# Antibody Fv substitutions against a Bacillaceae nucleoside 2-deoxyribosyltransferase

The target was nucleoside 2-deoxyribosyltransferase from Bacillaceae.

Target sequence: MHTYDWTLNNRATSLQALEKIGQEELAAVKNSDFIIVILPAGKGSHIELGIAIGLGKKIFLYSPNKEVNNLEATSTFYHLPEVNKCYGEVEDLIETVIALTI

Starting Fv, with VH and VL each numbered sequentially: VH: QVQLQQSGPELVRPGVSVKISCKGSGHKRKSHAKHWVRQSHVKSLEWIGVILSTRDYTNYNQRFKGKATMTVDKSSSTAYLELARLTSEDSAIYYCSRPNVYILVPLAYWGQGTTLTVSS VL: DIMLTQSPLSLPVSLGDQASISCRSSQGLLDSAGNNRLEWYLQKPGQSPKLLIYKASNRLSGVPDRFSGSGSGTDFILKISRVEAEDLGVYYCFQSFQRPFTFGGGTKLEIK

Folding the sequences together gives this model.
């Protein structure tokens, strides 16, 4: 029984644990009313962005350093109409989310 | 001491339009979202809509589509509510409000209200 | 639209009384984060509404502890343990769970 992997840290230490974590992350995206991605972001967050785009979720992409406007660092997927680019302070992001979702 | 200062009372004839202003002061952070609410004797408080000046976004209560138009002058940070084709049923007090993002409340700070009277 | 039904419409009290104001929603107000999206406002005569309680049960900073909010789902209550003169006015509940946002019809707290 590998309760250590399950109870101490949900970071996977086996390939079988990765499938369960991935299914939970996918389910979380599917069940969300909206998705917030904070740049700079890692591989997992970008995959979740892609899943959210494909599911037609409302998406907020927070780019406080305006990385989305840097042609060397940007992604074409950031610029899809369903991706709501947000700038400024985190409070400005929250205000935008409230205005568009609540 | 966040304050929202609205324009003064309006007494107007039926059929005309009126434009009510709302300007914030004393804010730690400039708010980009403004809500409008009306208070009539008959229906009490009704949410009119929200405007978000950072992205050309408006969302109207369907009951006020065609009646109300929300705009913002970004240079002065002044929000406006325009009411068209006025009738006596539009007589009410009109409030602007802004959110408190730290507690996730959309109508946290309120202006003093602007009384609109539409006479026959 | 979500309808909020307040009762009573008028609540006459003596100073020092306990007061209880009900707000019933036509559907549940619990969001995915586990918060009830219901606020309570007090409008004193000649003034704009002022926020008292947010997310059903949280007092805004500066609101006296004699005010308490409770409830979940569809049934919400605002209680005032000992009414003071400054508490008189009209109380409104408000939902921000679903657009259009809607208010209750109000409860007037007044002296007997």

All structures and changes in binding described here were computed, and none was measured.

## 1. VH p.Arg55Gln

VH Arg55, in CDR-H2, hydrogen-bonded to the backbone of target Lys85. Its replacement was predicted to strengthen binding, and this candidate became the reference. Gln55 kept that bond and also packed against target Thr96, although VH Tyr57 lost its bond to the target Ala99 backbone. A neutral amide may suit a site beside a lysine better than another positive charge.

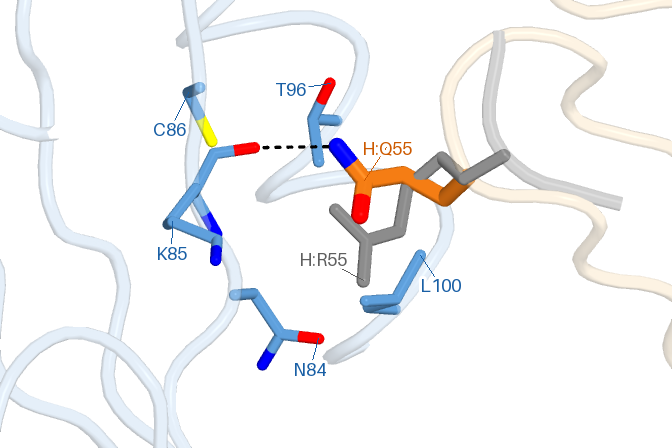
VH p.Arg55Gln near target Lys85 and Thr96, with the old side chain gray, the new one orange and target residues blue. Here and below, any dashes link polar atoms that lie close in one sampled model; the discussion ignores those that don't recur across predictions.

## 2. VH p.Gln55Asn + VL p.Ser96Phe

VH Gln55 contacted target Lys85 and Thr96, while VL Ser96, in CDR-L3, only grazed target Ile102. The pair was predicted to weaken binding and was discarded. Phe96 packed against Ile102 and VH His32 against target Asp92, but Asn55 made no stable contact. The shorter amide probably lacked reach, although neither substitution was tested alone.

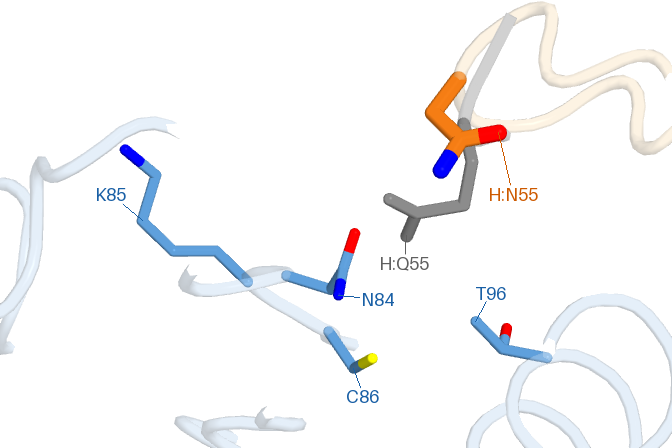
VH p.Gln55Asn near target Lys85 and Thr96.

## 3. VH p.Pro99Ile + VH p.Leu104Arg

In CDR-H3, Pro99 rested against target Glu95 and Leu104 against target Ile98. Predicted binding was essentially unchanged, so the reference stood. Ile99 touched both target residues, Arg104 still packed on Ile98, and VH Ala33 gained a backbone hydrogen bond to Glu95. Arginine's aliphatic stem may have stood in for leucine.

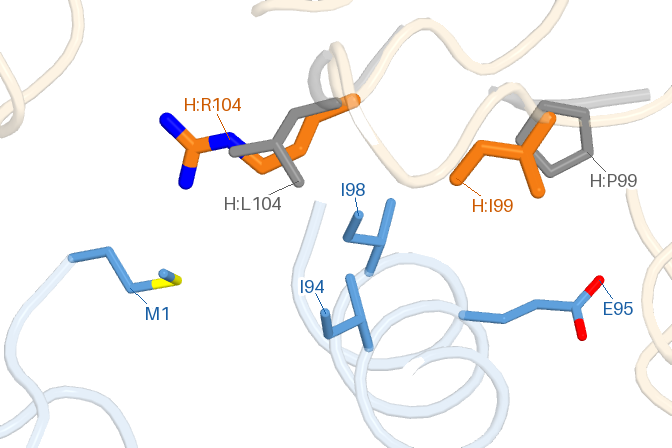
VH p.Pro99Ile + p.Leu104Arg near target Glu95 and Ile98.

## 4. VH p.His32Thr + VH p.Leu52Met

His32, in CDR-H1, made a backbone hydrogen bond to target Glu95, and Leu52, in CDR-H2, lay against target Thr96 and Ala99. This candidate was predicted to weaken binding greatly and was rejected. The complex could not be modelled reliably, leaving no contacts to explain the loss or assign it to either substitution.

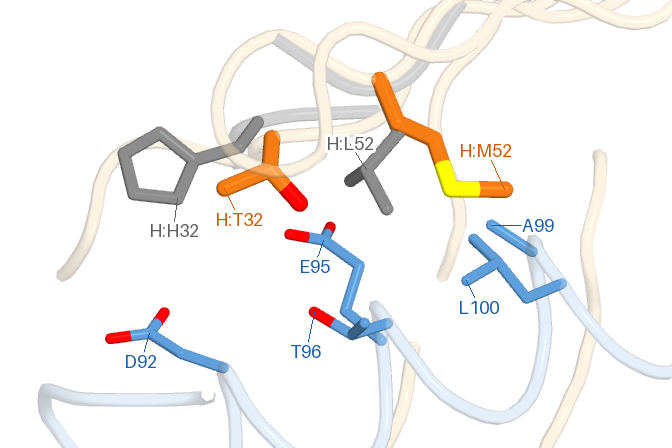
VH p.His32Thr + p.Leu52Met, overlaid on the reference pose near target Asp92, Glu95, Thr96 and Ala99.

## 5. VH p.Arg29Tyr + VL p.Arg99Tyr

VH Arg29, in CDR-H1, packed on target Glu91 and formed salt bridges with target Asp92 and Glu95. VL Arg99, in CDR-L3, packed on target Ile102 and hydrogen-bonded to the backbones of target Ala99 and Ile102. Together, the substitutions were predicted to strengthen binding, giving a new reference.

Both tyrosines preserved the packing, and Tyr99 kept the Ala99 bond, but the salt bridges and the Ile102 bond disappeared. VH His32 gained a hydrogen bond to Asp92, while VH Leu52 lost contact with Ala99. Aromatic rings may pack here with less cost in flexibility and desolvation than arginines, but their separate contributions were unresolved.

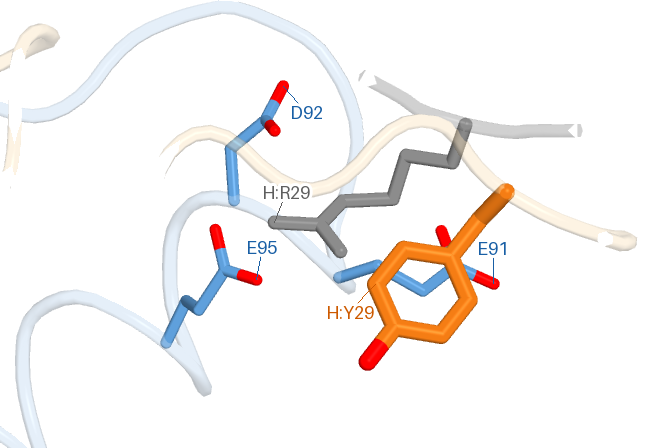
VH p.Arg29Tyr near target Glu91, Asp92 and Glu95.

## 6. VH p.Tyr102Arg

Tyr102, in CDR-H3, both packed against and hydrogen-bonded to target Glu91. Arginine was predicted to weaken binding and was not retained. Despite its complementary charge, it formed no lasting target contact, suggesting that the placement of the ring and hydroxyl mattered more than charge.

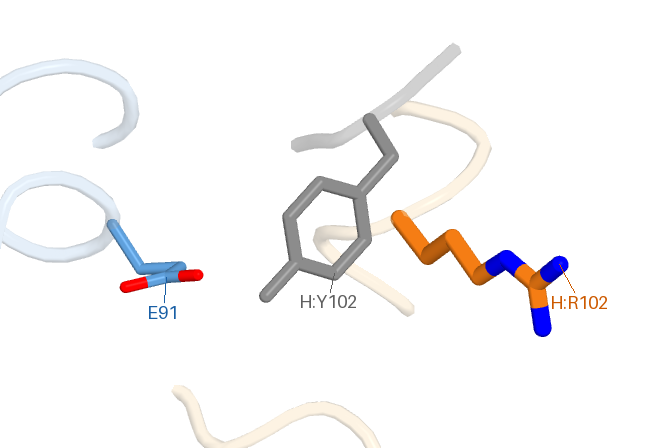
VH p.Tyr102Arg near target Glu91.

## 7. VH p.Ala33Phe + VH p.Tyr57Leu

Ala33, in CDR-H1, sat against target Glu95, and Tyr57, in CDR-H2, against target Leu100. A large predicted weakening of binding ruled out this candidate. No trustworthy arrangement of the complex emerged. Phenylalanine might have crowded the target helix, but losing the Tyr57 ring could also have been responsible.

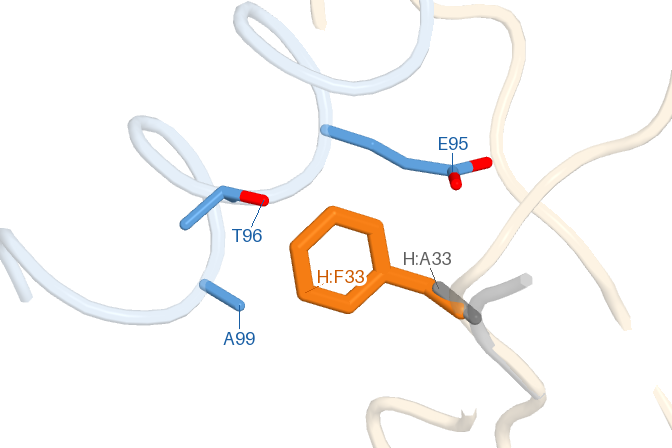
VH p.Ala33Phe, overlaid on the reference pose near target Glu95, Thr96 and Ala99.

## 8. VL p.Ser32Ala

Ser32, in CDR-L1, hydrogen-bonded to Asp33 in a target loop. Alanine was predicted to leave binding much as it was, and serine was kept. Ala32 only brushed Asp33, so the lost bond apparently contributed little, perhaps because water could replace it.

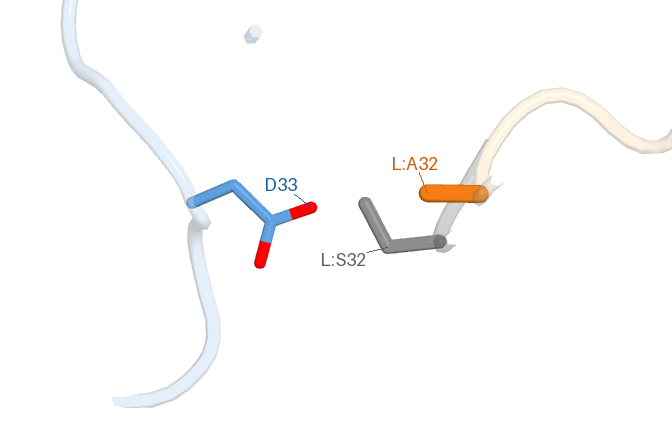
VL p.Ser32Ala near target Asp33.

## 9. VH p.His32Glu

His32 hydrogen-bonded to target Asp92 and, through a backbone bond, to target Glu95. Glutamate was predicted to weaken binding, leaving the reference in place. Glu32 packed against both residues and kept the backbone bond, but lost the bond to Asp92. VH Ala33 exchanged packing on Glu95 for a backbone bond, and VH Leu52 regained target Ala99. Repulsion between neighboring carboxylates probably outweighed these gains.

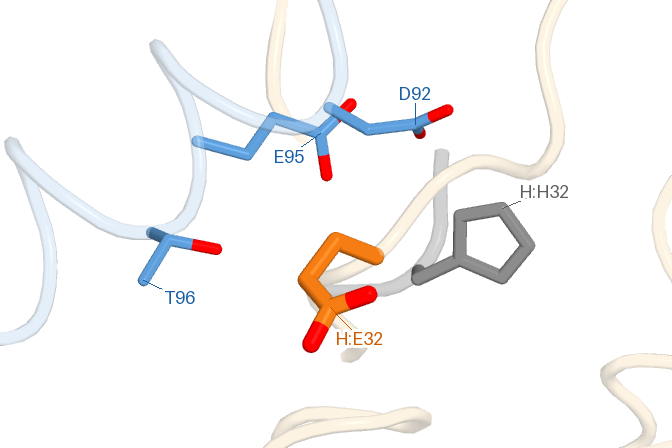
VH p.His32Glu near target Asp92, Glu95 and Thr96.

## 10. VH p.Pro99Lys

Pro99 had packed against target Glu95. Lysine was predicted to weaken binding severely and was dropped. The candidate yielded no dependable model of the complex, so the cause was uncertain. Since isoleucine had been tolerated in candidate 3, a long, charged side chain seemed a likelier problem than the loss of proline.

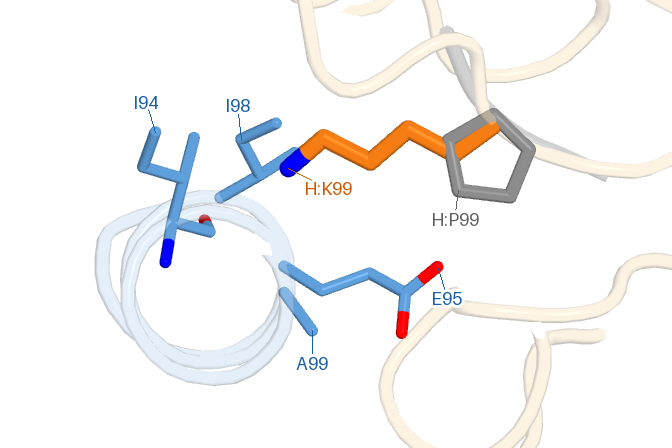
VH p.Pro99Lys, overlaid on the reference pose near target Ile94, Glu95 and Ile98.

## 11. VH p.Ala33Gly + VH p.Val101Leu

Ala33 touched target Glu95, while Val101, in CDR-H3, nestled against target Glu91, Ile94 and Glu95. The combination was predicted to weaken binding and was set aside. Gly33 made a backbone bond to Glu95 in place of packing, and Leu101 lost Ile94.

Elsewhere in VH, Ser31 switched its hydrogen bond from Glu95 to target Asp92, Tyr29 left Glu91, and His32 lost its Asp92 bond. Thr54 gained packing on Asp92, and Tyr57 again bonded to the target Ala99 backbone. Either change in size may have shifted the fit along the helix.

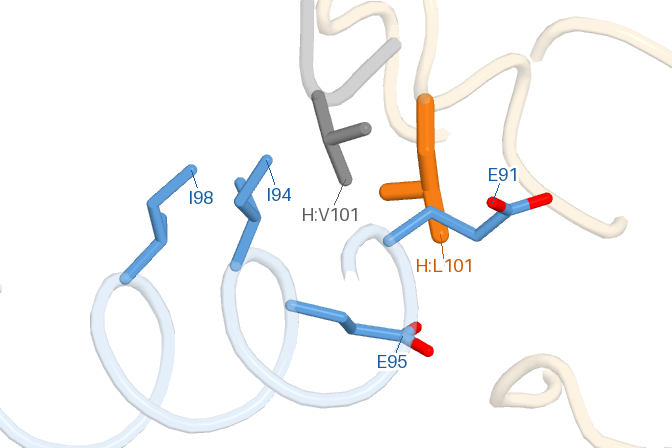
VH p.Val101Leu near target Glu91, Ile94, Glu95 and Ile98.

## 12. VL p.Ser32Tyr

Ser32 still held its hydrogen bond to target Asp33. No clear change in binding was predicted with tyrosine, and the reference was retained. Tyr32 packed against target Phe34 instead. Alongside the alanine result, this suggested a permissive position.

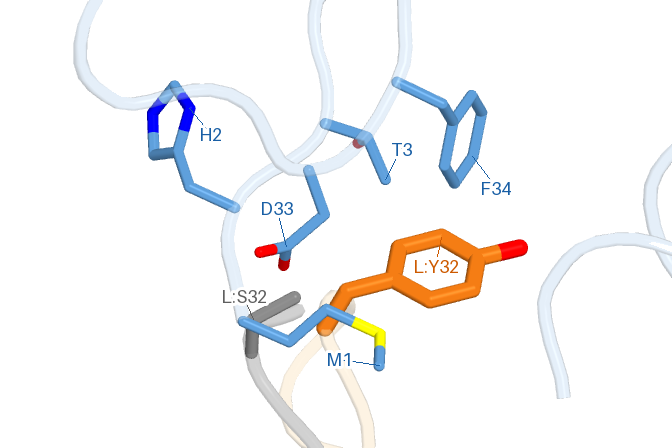
VL p.Ser32Tyr near target Asp33 and Phe34.

## 13. VL p.Phe101Leu

Phe101, in CDR-L3, packed against the target's terminal Ile102. Leucine was predicted to strengthen binding and entered the reference. It touched the same residue, so the contacts did not explain the gain; a smaller aliphatic group may simply have fitted better.

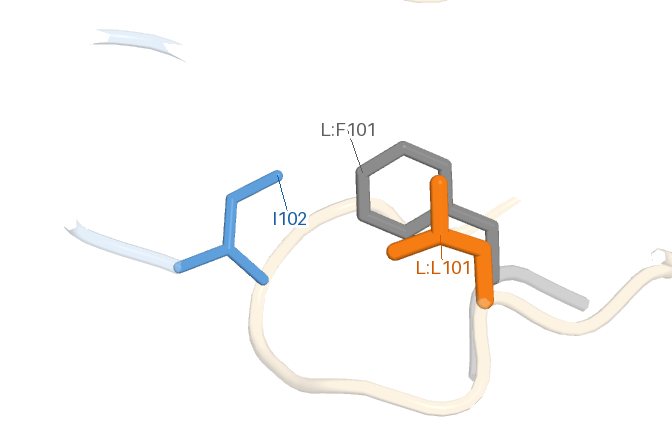
VL p.Phe101Leu near target Ile102.

## 14. VH p.His32Lys

His32 retained its hydrogen bond to target Asp92 and backbone bond to target Glu95. Lysine left predicted binding about the same and was not adopted. It formed a salt bridge with Asp92 and kept the backbone bond, while VH Tyr29 gained hydrogen bonds to both residues and packing on Asp92. The cost of desolvating charges may have offset these additions.

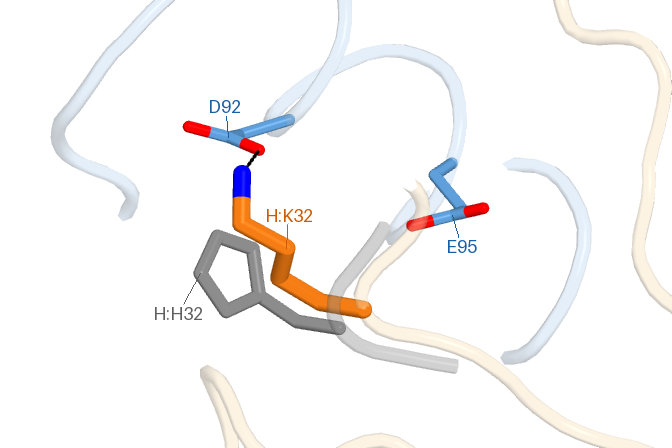
VH p.His32Lys near target Asp92 and Glu95.

## 15. VH p.His32Arg + VL p.Gln98Trp

VH His32 engaged target Asp92 and Glu95, whereas VL Gln98, in CDR-L3, scarcely reached target Ile102. This pair was predicted to weaken binding and was not carried forward. Arg32 kept only the backbone bond to Glu95, Trp98 remained marginal, and VH Tyr29 made the same gains as in candidate 14. Losing the position 32 interaction with Asp92 was a plausible cause, although tryptophan could have contributed.

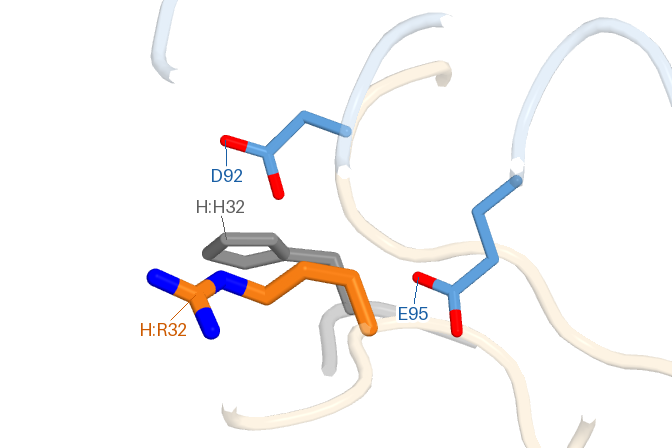
VH p.His32Arg near target Asp92 and Glu95.

## 16. VH p.Lys30Pro + VH p.His32Lys

In CDR-H1, Lys30 made only glancing contact with target Asp92, while His32 bonded to Asp92 and target Glu95. The predicted effect on binding was negligible, and the reference stayed. Pro30 remained peripheral, and Lys32 again made the Asp92 salt bridge and Glu95 backbone bond. Proline thus appeared to add little to lysine alone.

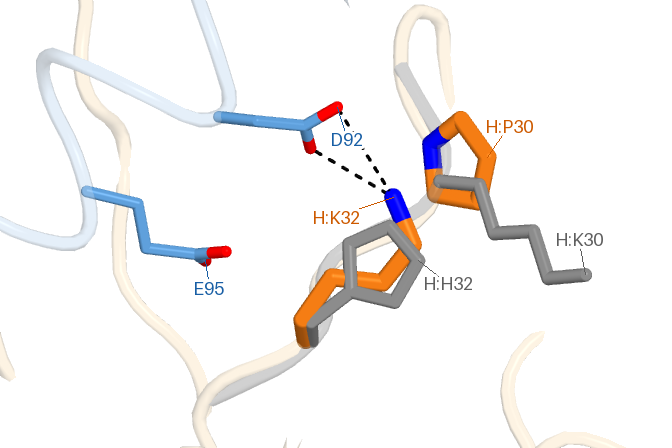
VH p.Lys30Pro + p.His32Lys near target Asp92 and Glu95.

## Final design and target preferences

Candidate 13 was the best overall, combining VH p.Arg29Tyr + p.Arg55Gln with VL p.Arg99Tyr + p.Phe101Leu. It was predicted to bind much more strongly than the starting Fv, with moderate confidence in the modelled interface.

Final sequence: VH: QVQLQQSGPELVRPGVSVKISCKGSGHKYKSHAKHWVRQSHVKSLEWIGVILSTQDYTNYNQRFKGKATMTVDKSSSTAYLELARLTSEDSAIYYCSRPNVYILVPLAYWGQGTTLTVSS VL: DIMLTQSPLSLPVSLGDQASISCRSSQGLLDSAGNNRLEWYLQKPGQSPKLLIYKASNRLSGVPDRFSGSGSGTDFILKISRVEAEDLGVYYCFQSFQYPLTFGGGTKLEIK

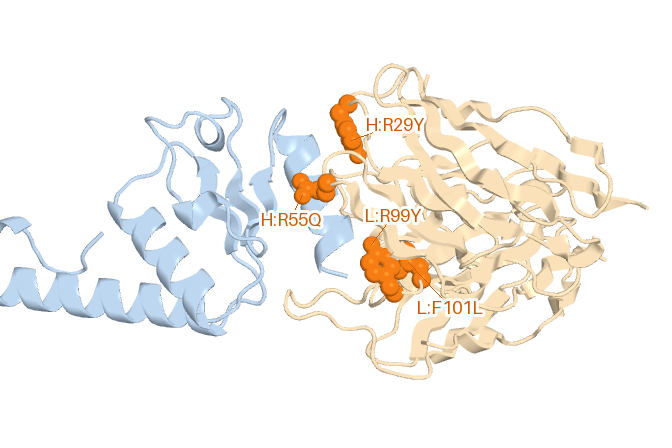
The final complex, with the target pale blue, the Fv pale orange and side chains differing from the start shown as orange spheres.

The predictions favored close packing and neutral hydrogen bonding along the target helix from Glu91 to Leu100. At its acidic end, they favored VH Tyr29 and Tyr102 against Glu91, and histidine or lysine at VH 32 to engage Asp92. Compact VH Ser31, Ala33 and Val101 met Glu95, with Val101 also reaching Ile94 and Ile98. VH Leu52, Leu104 and Tyr57 covered target Thr96, Ile98 and Leu100, respectively. Glutamine at VH 55 offered a neutral side chain long enough to reach the target Lys85 backbone, while VL Tyr99 and Leu101 suited target Ile102. VL 32 tolerated varied side chains.

The predictions disfavored glutamate at VH 32, lysine at VH 99 and arginine at VH 102. Paired substitutions also cautioned, less conclusively, against shortening VH 55 or resizing VH 33 and 101. Despite the helix's acidity, adding positive charge brought no predicted gain.